Designing a minibinder against a DUF559 domain-containing protein

A tyrosine on a helix near the N terminus stands out at this site on our target, a DUF559 domain-containing protein. It offers a ring to pack against and a hydroxyl for hydrogen bonding.

The target: MRLSIAEYKSLVKPKANRKSKPRSKPNQQEPSEGELILMRDLRALSIGFEQEYKFHPTRKWRADFLISNTKILIEVEGGIWSEGRHTRGTGYIGDMEKYNAAAILGFQVLRFSTQQVKSGLAVQQIEQLVRGTK

The starting minibinder, 66 residues long: DKEIEEFIRYVERQLPYKNEEERRLIRRLLRLMRRDEKIARMHVEMAKIGNPYLALKFFIAKLAAQ

A model of the two together, with the target as the first chain:
């Protein structure tokens, strides 16, 4: 059987259609490059997800993704870590509270850099967690 | 070619995490890429379009379907 490059390209095409589900509050919540790439990778592996998932009943905390039918939250930390001073200063304590709250609520949180998304490591580890453990 | 060597090393690093059938298919792919630079370049370019993980997974699946 011959391998088809066209089949592969259709699975991983970079220009996913994002207009099919407009957000009702489009403020400053545009997906980062890393989030866009991870969404394409998850779709290529047929792994379902919800974007901007509010995991806490009363606080405004959101995760970048919830993996469908799981309690697995995904955070993609592009840009923010490149300016690490701000994140490590004022946002660091807030991140501790958020992730501890997620754990208390029974979620698992995976965090990836944009580089880890681009390399394929992020989607590999997500698939291993969802499908690859016995 | 540094990109080809890098992709080959990536593929070799995946072997411990694969079952016996997958390892056999991956070793066949490695032999083809080492013997034919055009084949290696094709796989490197597909890894650039997506990522190395998706490219390898696609090729294993296609080879296994033969």
């Amino acid at each position: 059987m011959r391998l088809s490059i066209a089949e592969y390209k259709s699975l991983v095409k970079p220009k996913a259609n994002r207009k099919s589900k407009p957000r009702s509050k489009p403020n400053q919540q545009e997906p980062s490059e890393g989030e866009l790439i991870l969404m394409r990778d998850l779709r290529a592996l047929s792994i379902g997800f919800e974007q901007e998932y509010k995991f806490h009943p009363t606080r405004k905390w959101r995760a970048d993704f919830l993996i469908s039918n799981t309690k697995i939250l995904i955070e993609v930390e592009g840009g923010i870590w490149s300016e690490g001073r701000h994140t490590r200063g004022t946002g660091y304590i807030g991140d501790m509270e958020k992730y501890n709250a997620a754990a208390i609520l029974g979620f698992q949180v995976l965090r990836f850099s944009t580089q880890q998304v681009k390399s394929g490591l992020a989607v590999q580890q997500i698939e291993q967690l969802v499908r690859g453990t016995k | 070619d540094k990109e080809i060597e890098e992709f080959i090393r990536y593929v070799e690093r995946q072997l411990p995490y694969k079952n016996e059938e997958e390892r056999r298919l991956i070793r066949r792919l490695l032999r083809l890429m080492r013997r034919d630079e055009k084949i290696a370049r094709m796989h490197v370019e597909m890894a650039k379009i997506g990522n190395p993980y998706l490219a390898l997974k696609f090729f294993i699946a296609k080879l296994a379907a033969q």

That tyrosine is target Y8, and the binder's third and fourth helices meet around it. Helix 4 also reaches target L45 and E127. All structures and binding effects here come from computation rather than experiment. Each step mutates the parent, meaning the best design so far, and is judged against it.

Step 1. Problem: With A65G, would you expect a stronger or weaker binder? Solution: Neither; predicted binding is comparable. A65, on helix 4, has no lasting contact, whereas the glycine backbone hydrogen-bonds to target R2. Meanwhile, binder F58 and K62 let go of target E7, and binder F59 of target L3. Gain and losses may cancel. The parent stays.

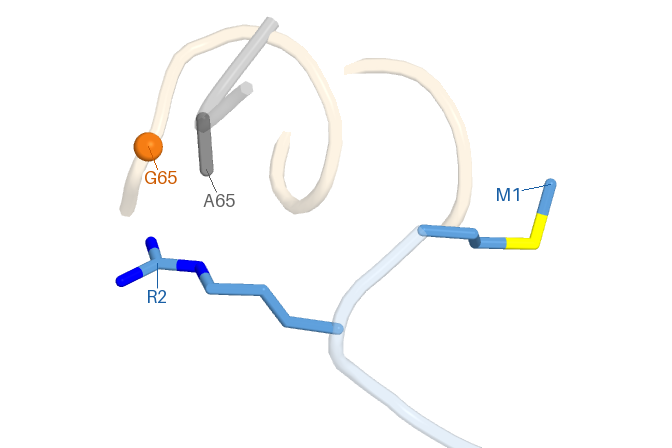
A65G beside target M1 and R2, with the old side chain gray, the new residue orange and the target's residues blue. Here and below, any dashes link polar atoms that lie close in one sampled model; the discussion ignores those that don't recur across predictions.

Step 2. Problem: Does N51G+F59D enhance predicted affinity? Solution: No, it is greatly diminished. In the parent, loop residue N51 hydrogen-bonds to target D41 and rests against S119 and G120, while F59 on helix 4 covers target L3. The variant cannot be placed reliably. Losing the amide or putting a charge beside leucine could each be responsible.

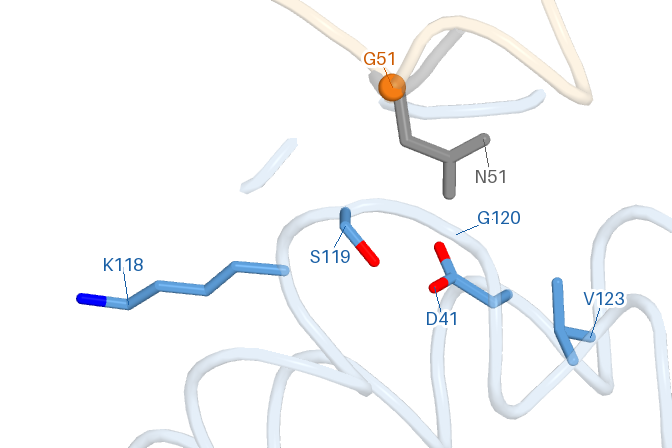
N51G overlaid on the parent's pose, near target D41, S119 and G120.

Step 3. Problem: Is Y10F+F58R positive, negative or null for predicted affinity? Solution: Negative, most likely. Binder Y10, on helix 1, only grazes target Q124, but F58 on helix 4 nestles against target E7, Y8 and L11. The variant's placement is uncertain. Trading that ring for a charge is the likelier cause, though the pair cannot prove it.

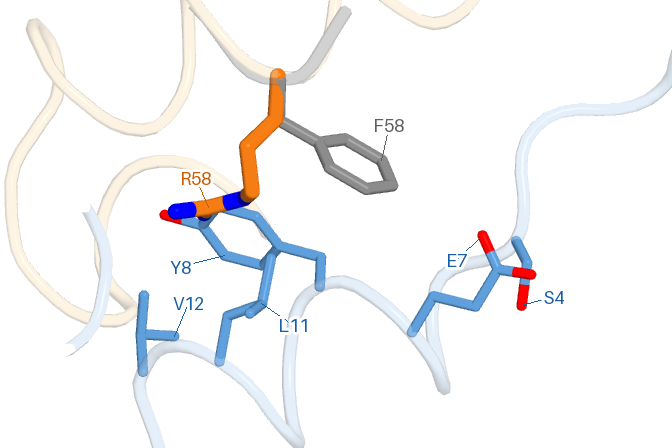
F58R overlaid on the parent's pose, near target E7, Y8 and L11.

Step 4. Problem: Suppose we might order F58K. Should we expect better or worse binding? Solution: Worse; predicted binding drops. Here the ring is replaced on its own, and no dependable pose emerges. Lysine could in principle pair with target E7, but this spot seems to value nonpolar contact with target Y8 and L11 more.

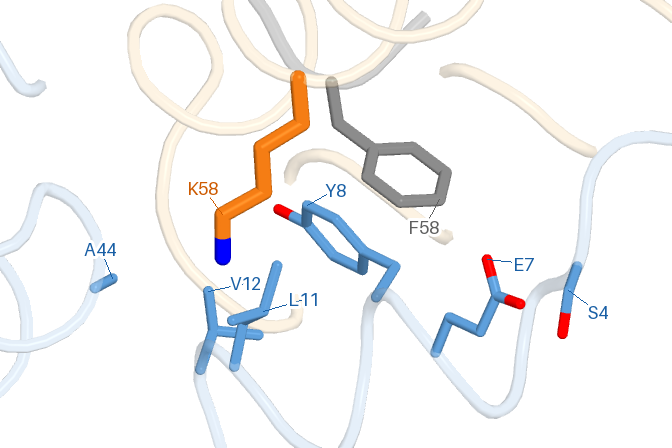
F58K superimposed on the parent's pose, beside target E7, Y8 and L11.

Step 5. Problem: What do you predict Y53L does to target engagement? Solution: Probably much weaker engagement. Y53, on helix 4, lies along target G120, V123 and Q124 and hydrogen-bonds to E127. The variant finds no convincing fit. Leucine keeps the nonpolar character, so the ring's shape, its hydroxyl or both appear to matter.

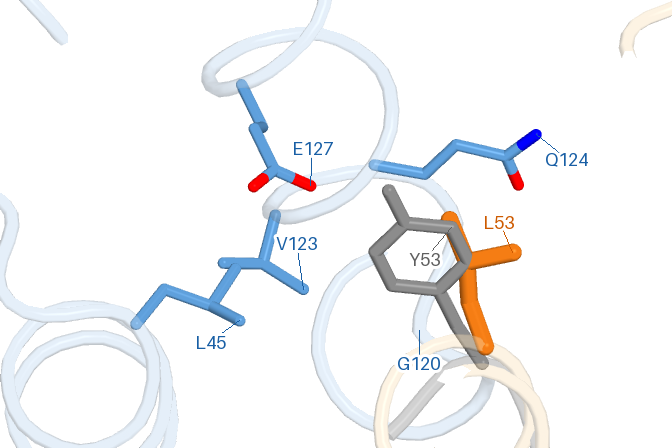
Y53L overlaid on the parent's pose, near target V123, Q124 and E127.

Step 6. Problem: Would you expect P52R to make a stronger or weaker binder? Solution: Neither; the prediction is much as before. P52, early in helix 4, merely brushes target S119, and arginine finds no lasting partner, although binder K57 gains packing against target E127. The position looks peripheral. We keep the parent.

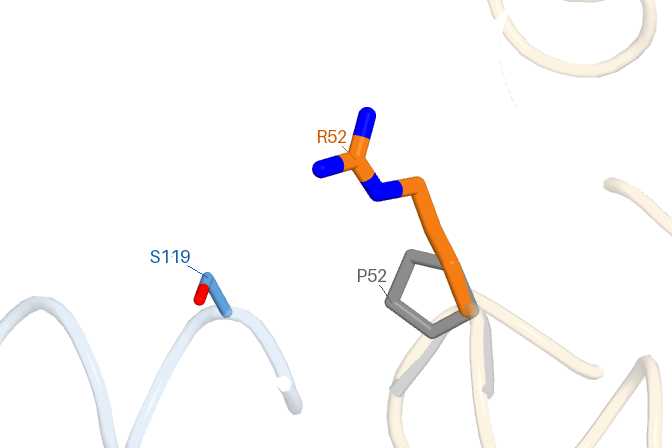
P52R beside target S119.

Step 7. Problem: Does F58N show enhanced computed affinity? Solution: No, it is sharply diminished. The parent's ring lies against target E7, Y8 and L11, while the asparagine variant has no trustworthy pose. It may fare worse than lysine because a short amide lacks even a hydrocarbon stretch to stand in for the ring.

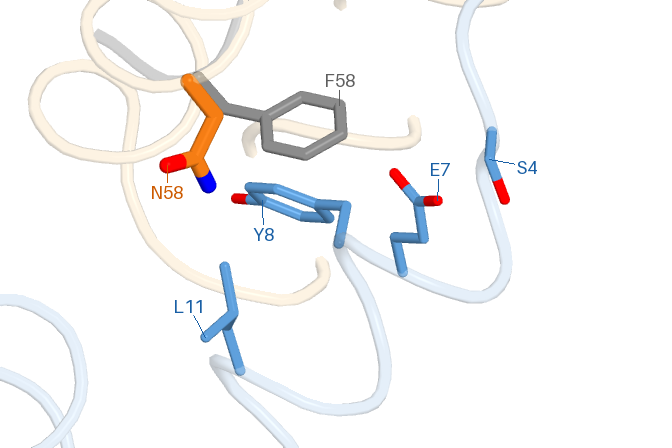
F58N superimposed on the parent's pose, near target E7, Y8 and L11.

Step 8. Problem: How would you rate Q66F for predicted affinity? Solution: Negative, most likely. Q66, the binder's C-terminal residue, skims target M1 and R2. With phenylalanine there, the complex is no longer modelled with confidence. Such faint starting contacts do not explain the loss.

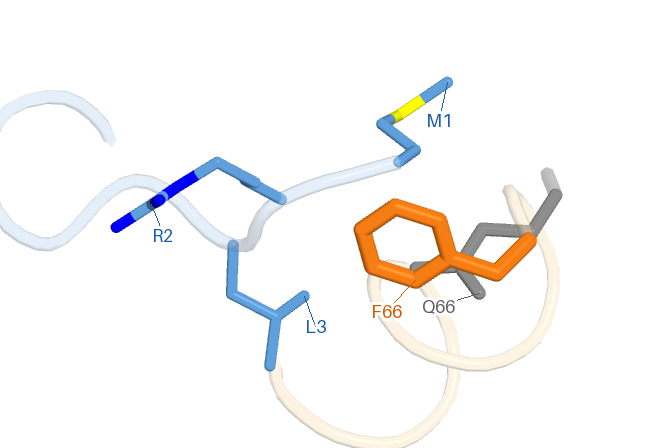
Q66F overlaid on the parent's pose, beside target M1, R2 and L3.

Step 9. Problem: What consequence do you predict for K18F? Solution: Probably stronger engagement. This binder loop position, just after helix 1, trades a positive charge for an aromatic ring. Neither side chain holds on to the target, so the contacts offer no explanation. K18F is carried forward.

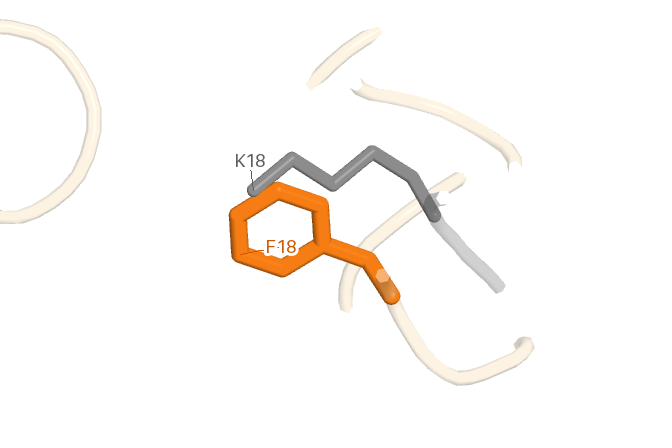
K18F, with no target residue near enough to draw.

Step 10. Problem: If we add L15R+R34K, do you expect a stronger or weaker binder? Solution: Stronger, by prediction. Binder position 15 on helix 1 gains a charge, and position 34 on helix 2 keeps one. Neither engages the target steadily before or after, so the cause is unclear and neither earns sole credit. Both join the parent.

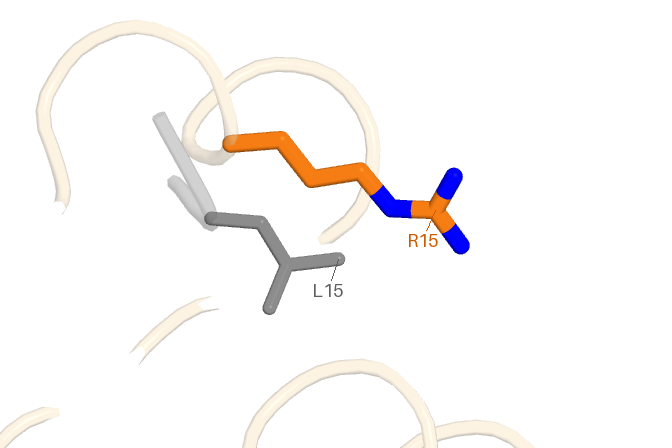
L15R, with no target residue within drawing range.

Step 11. Problem: Does I49K+K62V enhance modelled affinity? Solution: No, it is greatly diminished. I49, on helix 3, leans on target K9 and hydrogen-bonds through its backbone to target R40; K62, on helix 4, grazes target L3 in this parent. Neither replacement keeps a contact. The binder shifts, and its M46 loses target I5 and Y8. Repulsion between the new lysine and target K9 is plausible, but neither mutation is tested alone.

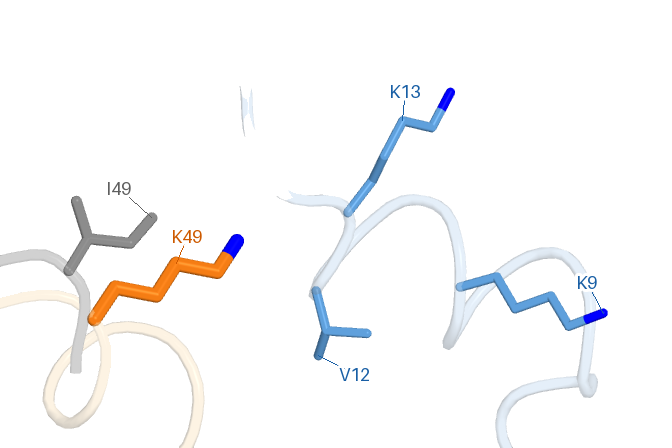
I49K near target K9, V12 and K13.

Step 12. Problem: Is L54N positive, negative or null for predicted affinity? Solution: Strongly negative, most likely. L54, on helix 4, sits among target Y8, V12, D41, A44 and L45, and the variant has no reliable placement. Asparagine is close to leucine in size, which suggests that this largely nonpolar pocket resists burying an amide.

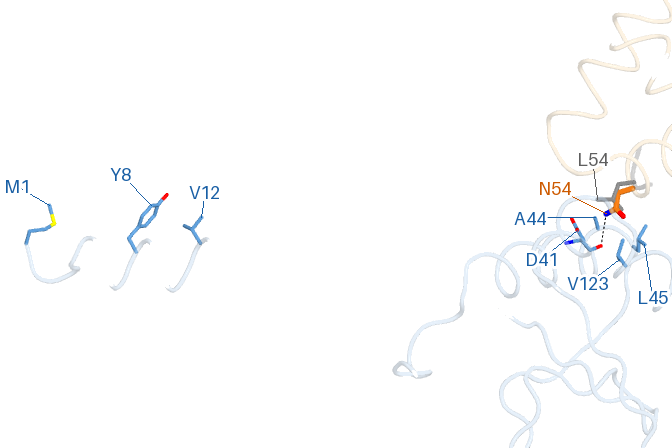
L54N with target Y8, V12, A44 and L45.

Step 13. Problem: Before ordering M42F, should we expect better or worse binding? Solution: Neither; it is predicted to be about the same. M42, on helix 3, hardly reaches target I5 in this parent, whereas phenylalanine settles against it. Extra packing here apparently buys little, and the parent stands.

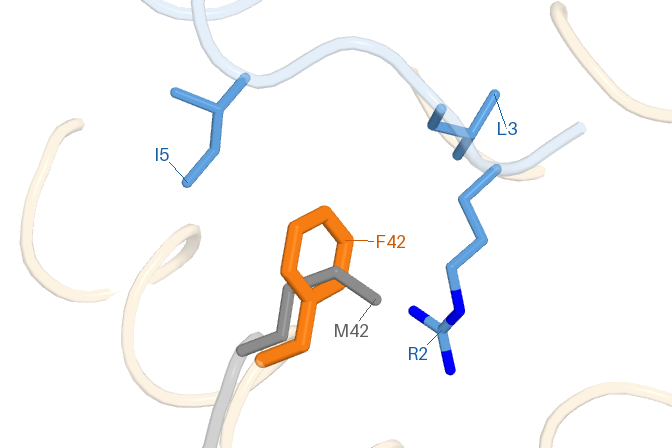
M42F beside target R2, L3 and I5.

Step 14. Problem: What do you predict for Y17A+L54I? Solution: Probably weaker engagement. Binder position 17, on helix 1, brushes target Q128 and T133 either way. Isoleucine at binder position 54 keeps most of the pocket but exchanges target Y8 for V123. Binder A55 now rests against target Y8 instead of hydrogen-bonding to it, and binder H43 and M46 reach target L3. Isoleucine's branching may fit less well, or the lost tyrosine may matter.

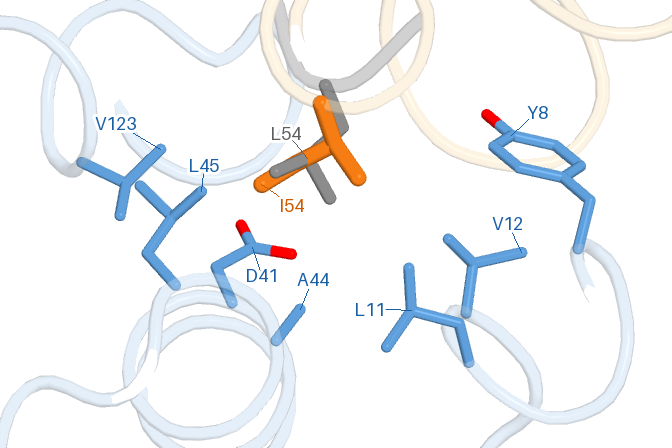
L54I among target Y8, V12, L45 and V123.

Step 15. Problem: Would you expect G50W+F58L to give a stronger or weaker binder? Solution: Weaker, by prediction. On helix 3, tryptophan keeps glycine's backbone hydrogen bond to target R40 and adds packing against target Y8, V12, R40 and A44. Binder L58 retains target Y8 but loses L3. Binder M46 and A55 lose their backbone hydrogen bonds to target Y8, and binder I49 leaves target K9. The tryptophan may crowd its neighbours, the leucine may cover too little, or both.

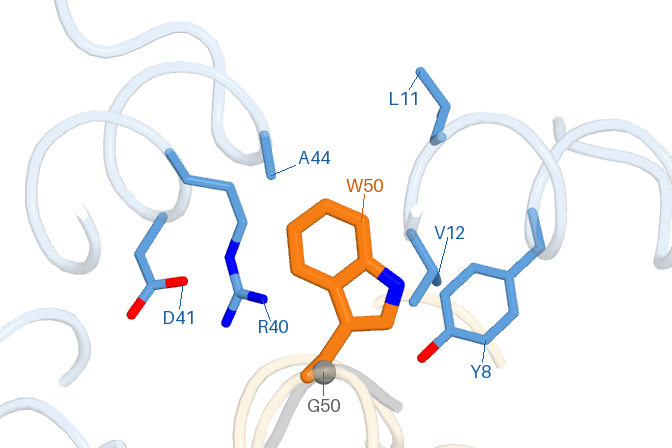
G50W with target Y8, V12, R40 and A44.

Step 16. Problem: Does F7I enhance predicted affinity over the parent? Solution: Yes, it is enhanced. Neither side chain at this helix 1 position makes lasting contact. Elsewhere, binder Q66 gains target M1, binder M46 loses target I5, and binder A55 loses its hydrogen bond to target Y8. Altered packing within the binder is possible, but the contacts do not settle it. F7I is carried forward.

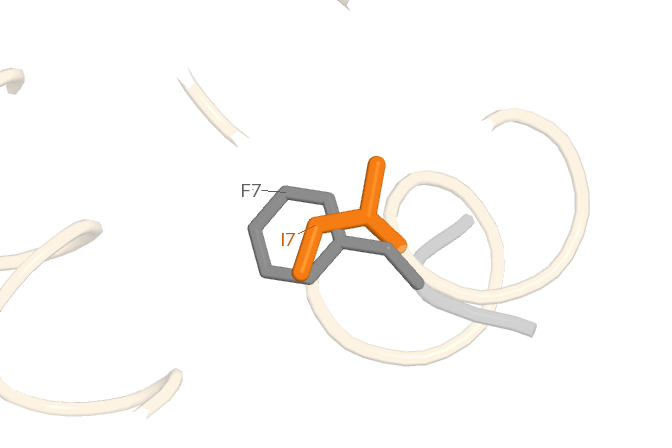
F7I, with no target residue close enough to show.

Step 17. Problem: How would you rate N19G+F58V for predicted affinity? Solution: Negative, most likely. Binder loop position 19 only skims the target's C-terminal tail either way. Binder F58 covers target E7, Y8 and L11, whereas valine meets L3 and Y8. Binder M46 gains target L3, and binder M42 loses target I5. A valine too short to reach target L11 fits the other results at this position, though N19G may contribute. The parent stays.

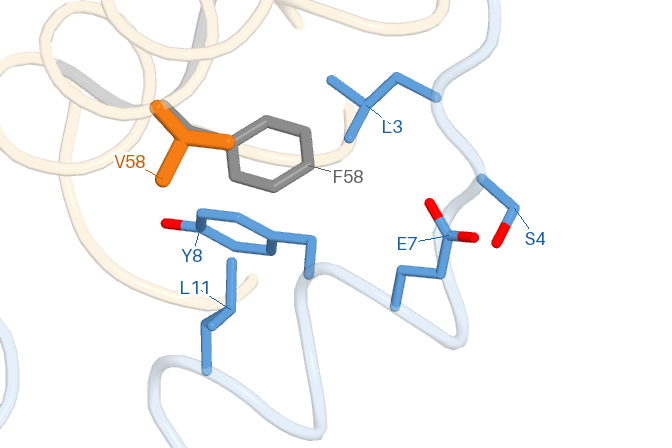
F58V near target L3, E7, Y8 and L11.

The best design overall comes from step 16. It carries F7I+L15R+K18F+R34K and is predicted to bind far better than the start.

Its sequence: DKEIEEIIRYVERQRPYFNEEERRLIRRLLRLMKRDEKIARMHVEMAKIGNPYLALKFFIAKLAAQ

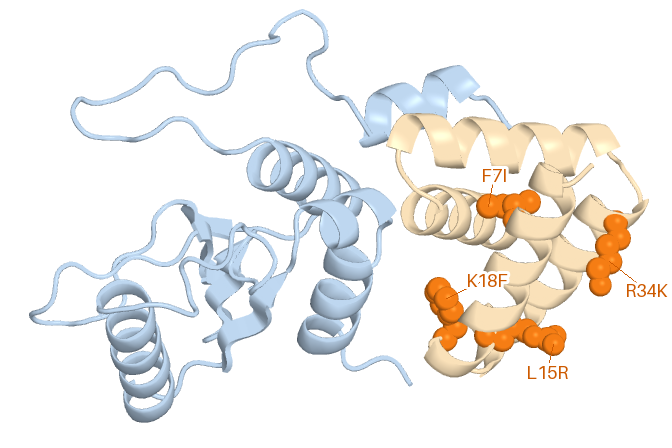
The whole final complex, with the target pale blue, the binder pale orange and side chains that differ from the start as orange spheres.

So what does this target want? The predictions favor a helix 4 with tyrosine at 53 to hydrogen-bond to target E127, leucine at 54 to fill the pocket between target Y8 and L45, and phenylalanine at 58 to cover target Y8 and L11. Around these, binder M46 and I49 lay nonpolar side chains against target Y8, binder N51 hydrogen-bonds to target D41, and binder K57 and K62 form salt bridges with target E127 and E7, though none of these supporting residues is tested alone.

The predictions argue against polar replacements at binder positions 54 and 58, leucine at 53 and phenylalanine at 66. Paired mutations cast less certain doubt on charge at 49 or 59, bulk at 50, glycine at 51 and smaller nonpolar residues at 58. Every retained mutation lies at a position without steady target contact, so the predictions favor preserving the binding face and exploring the scaffold behind it.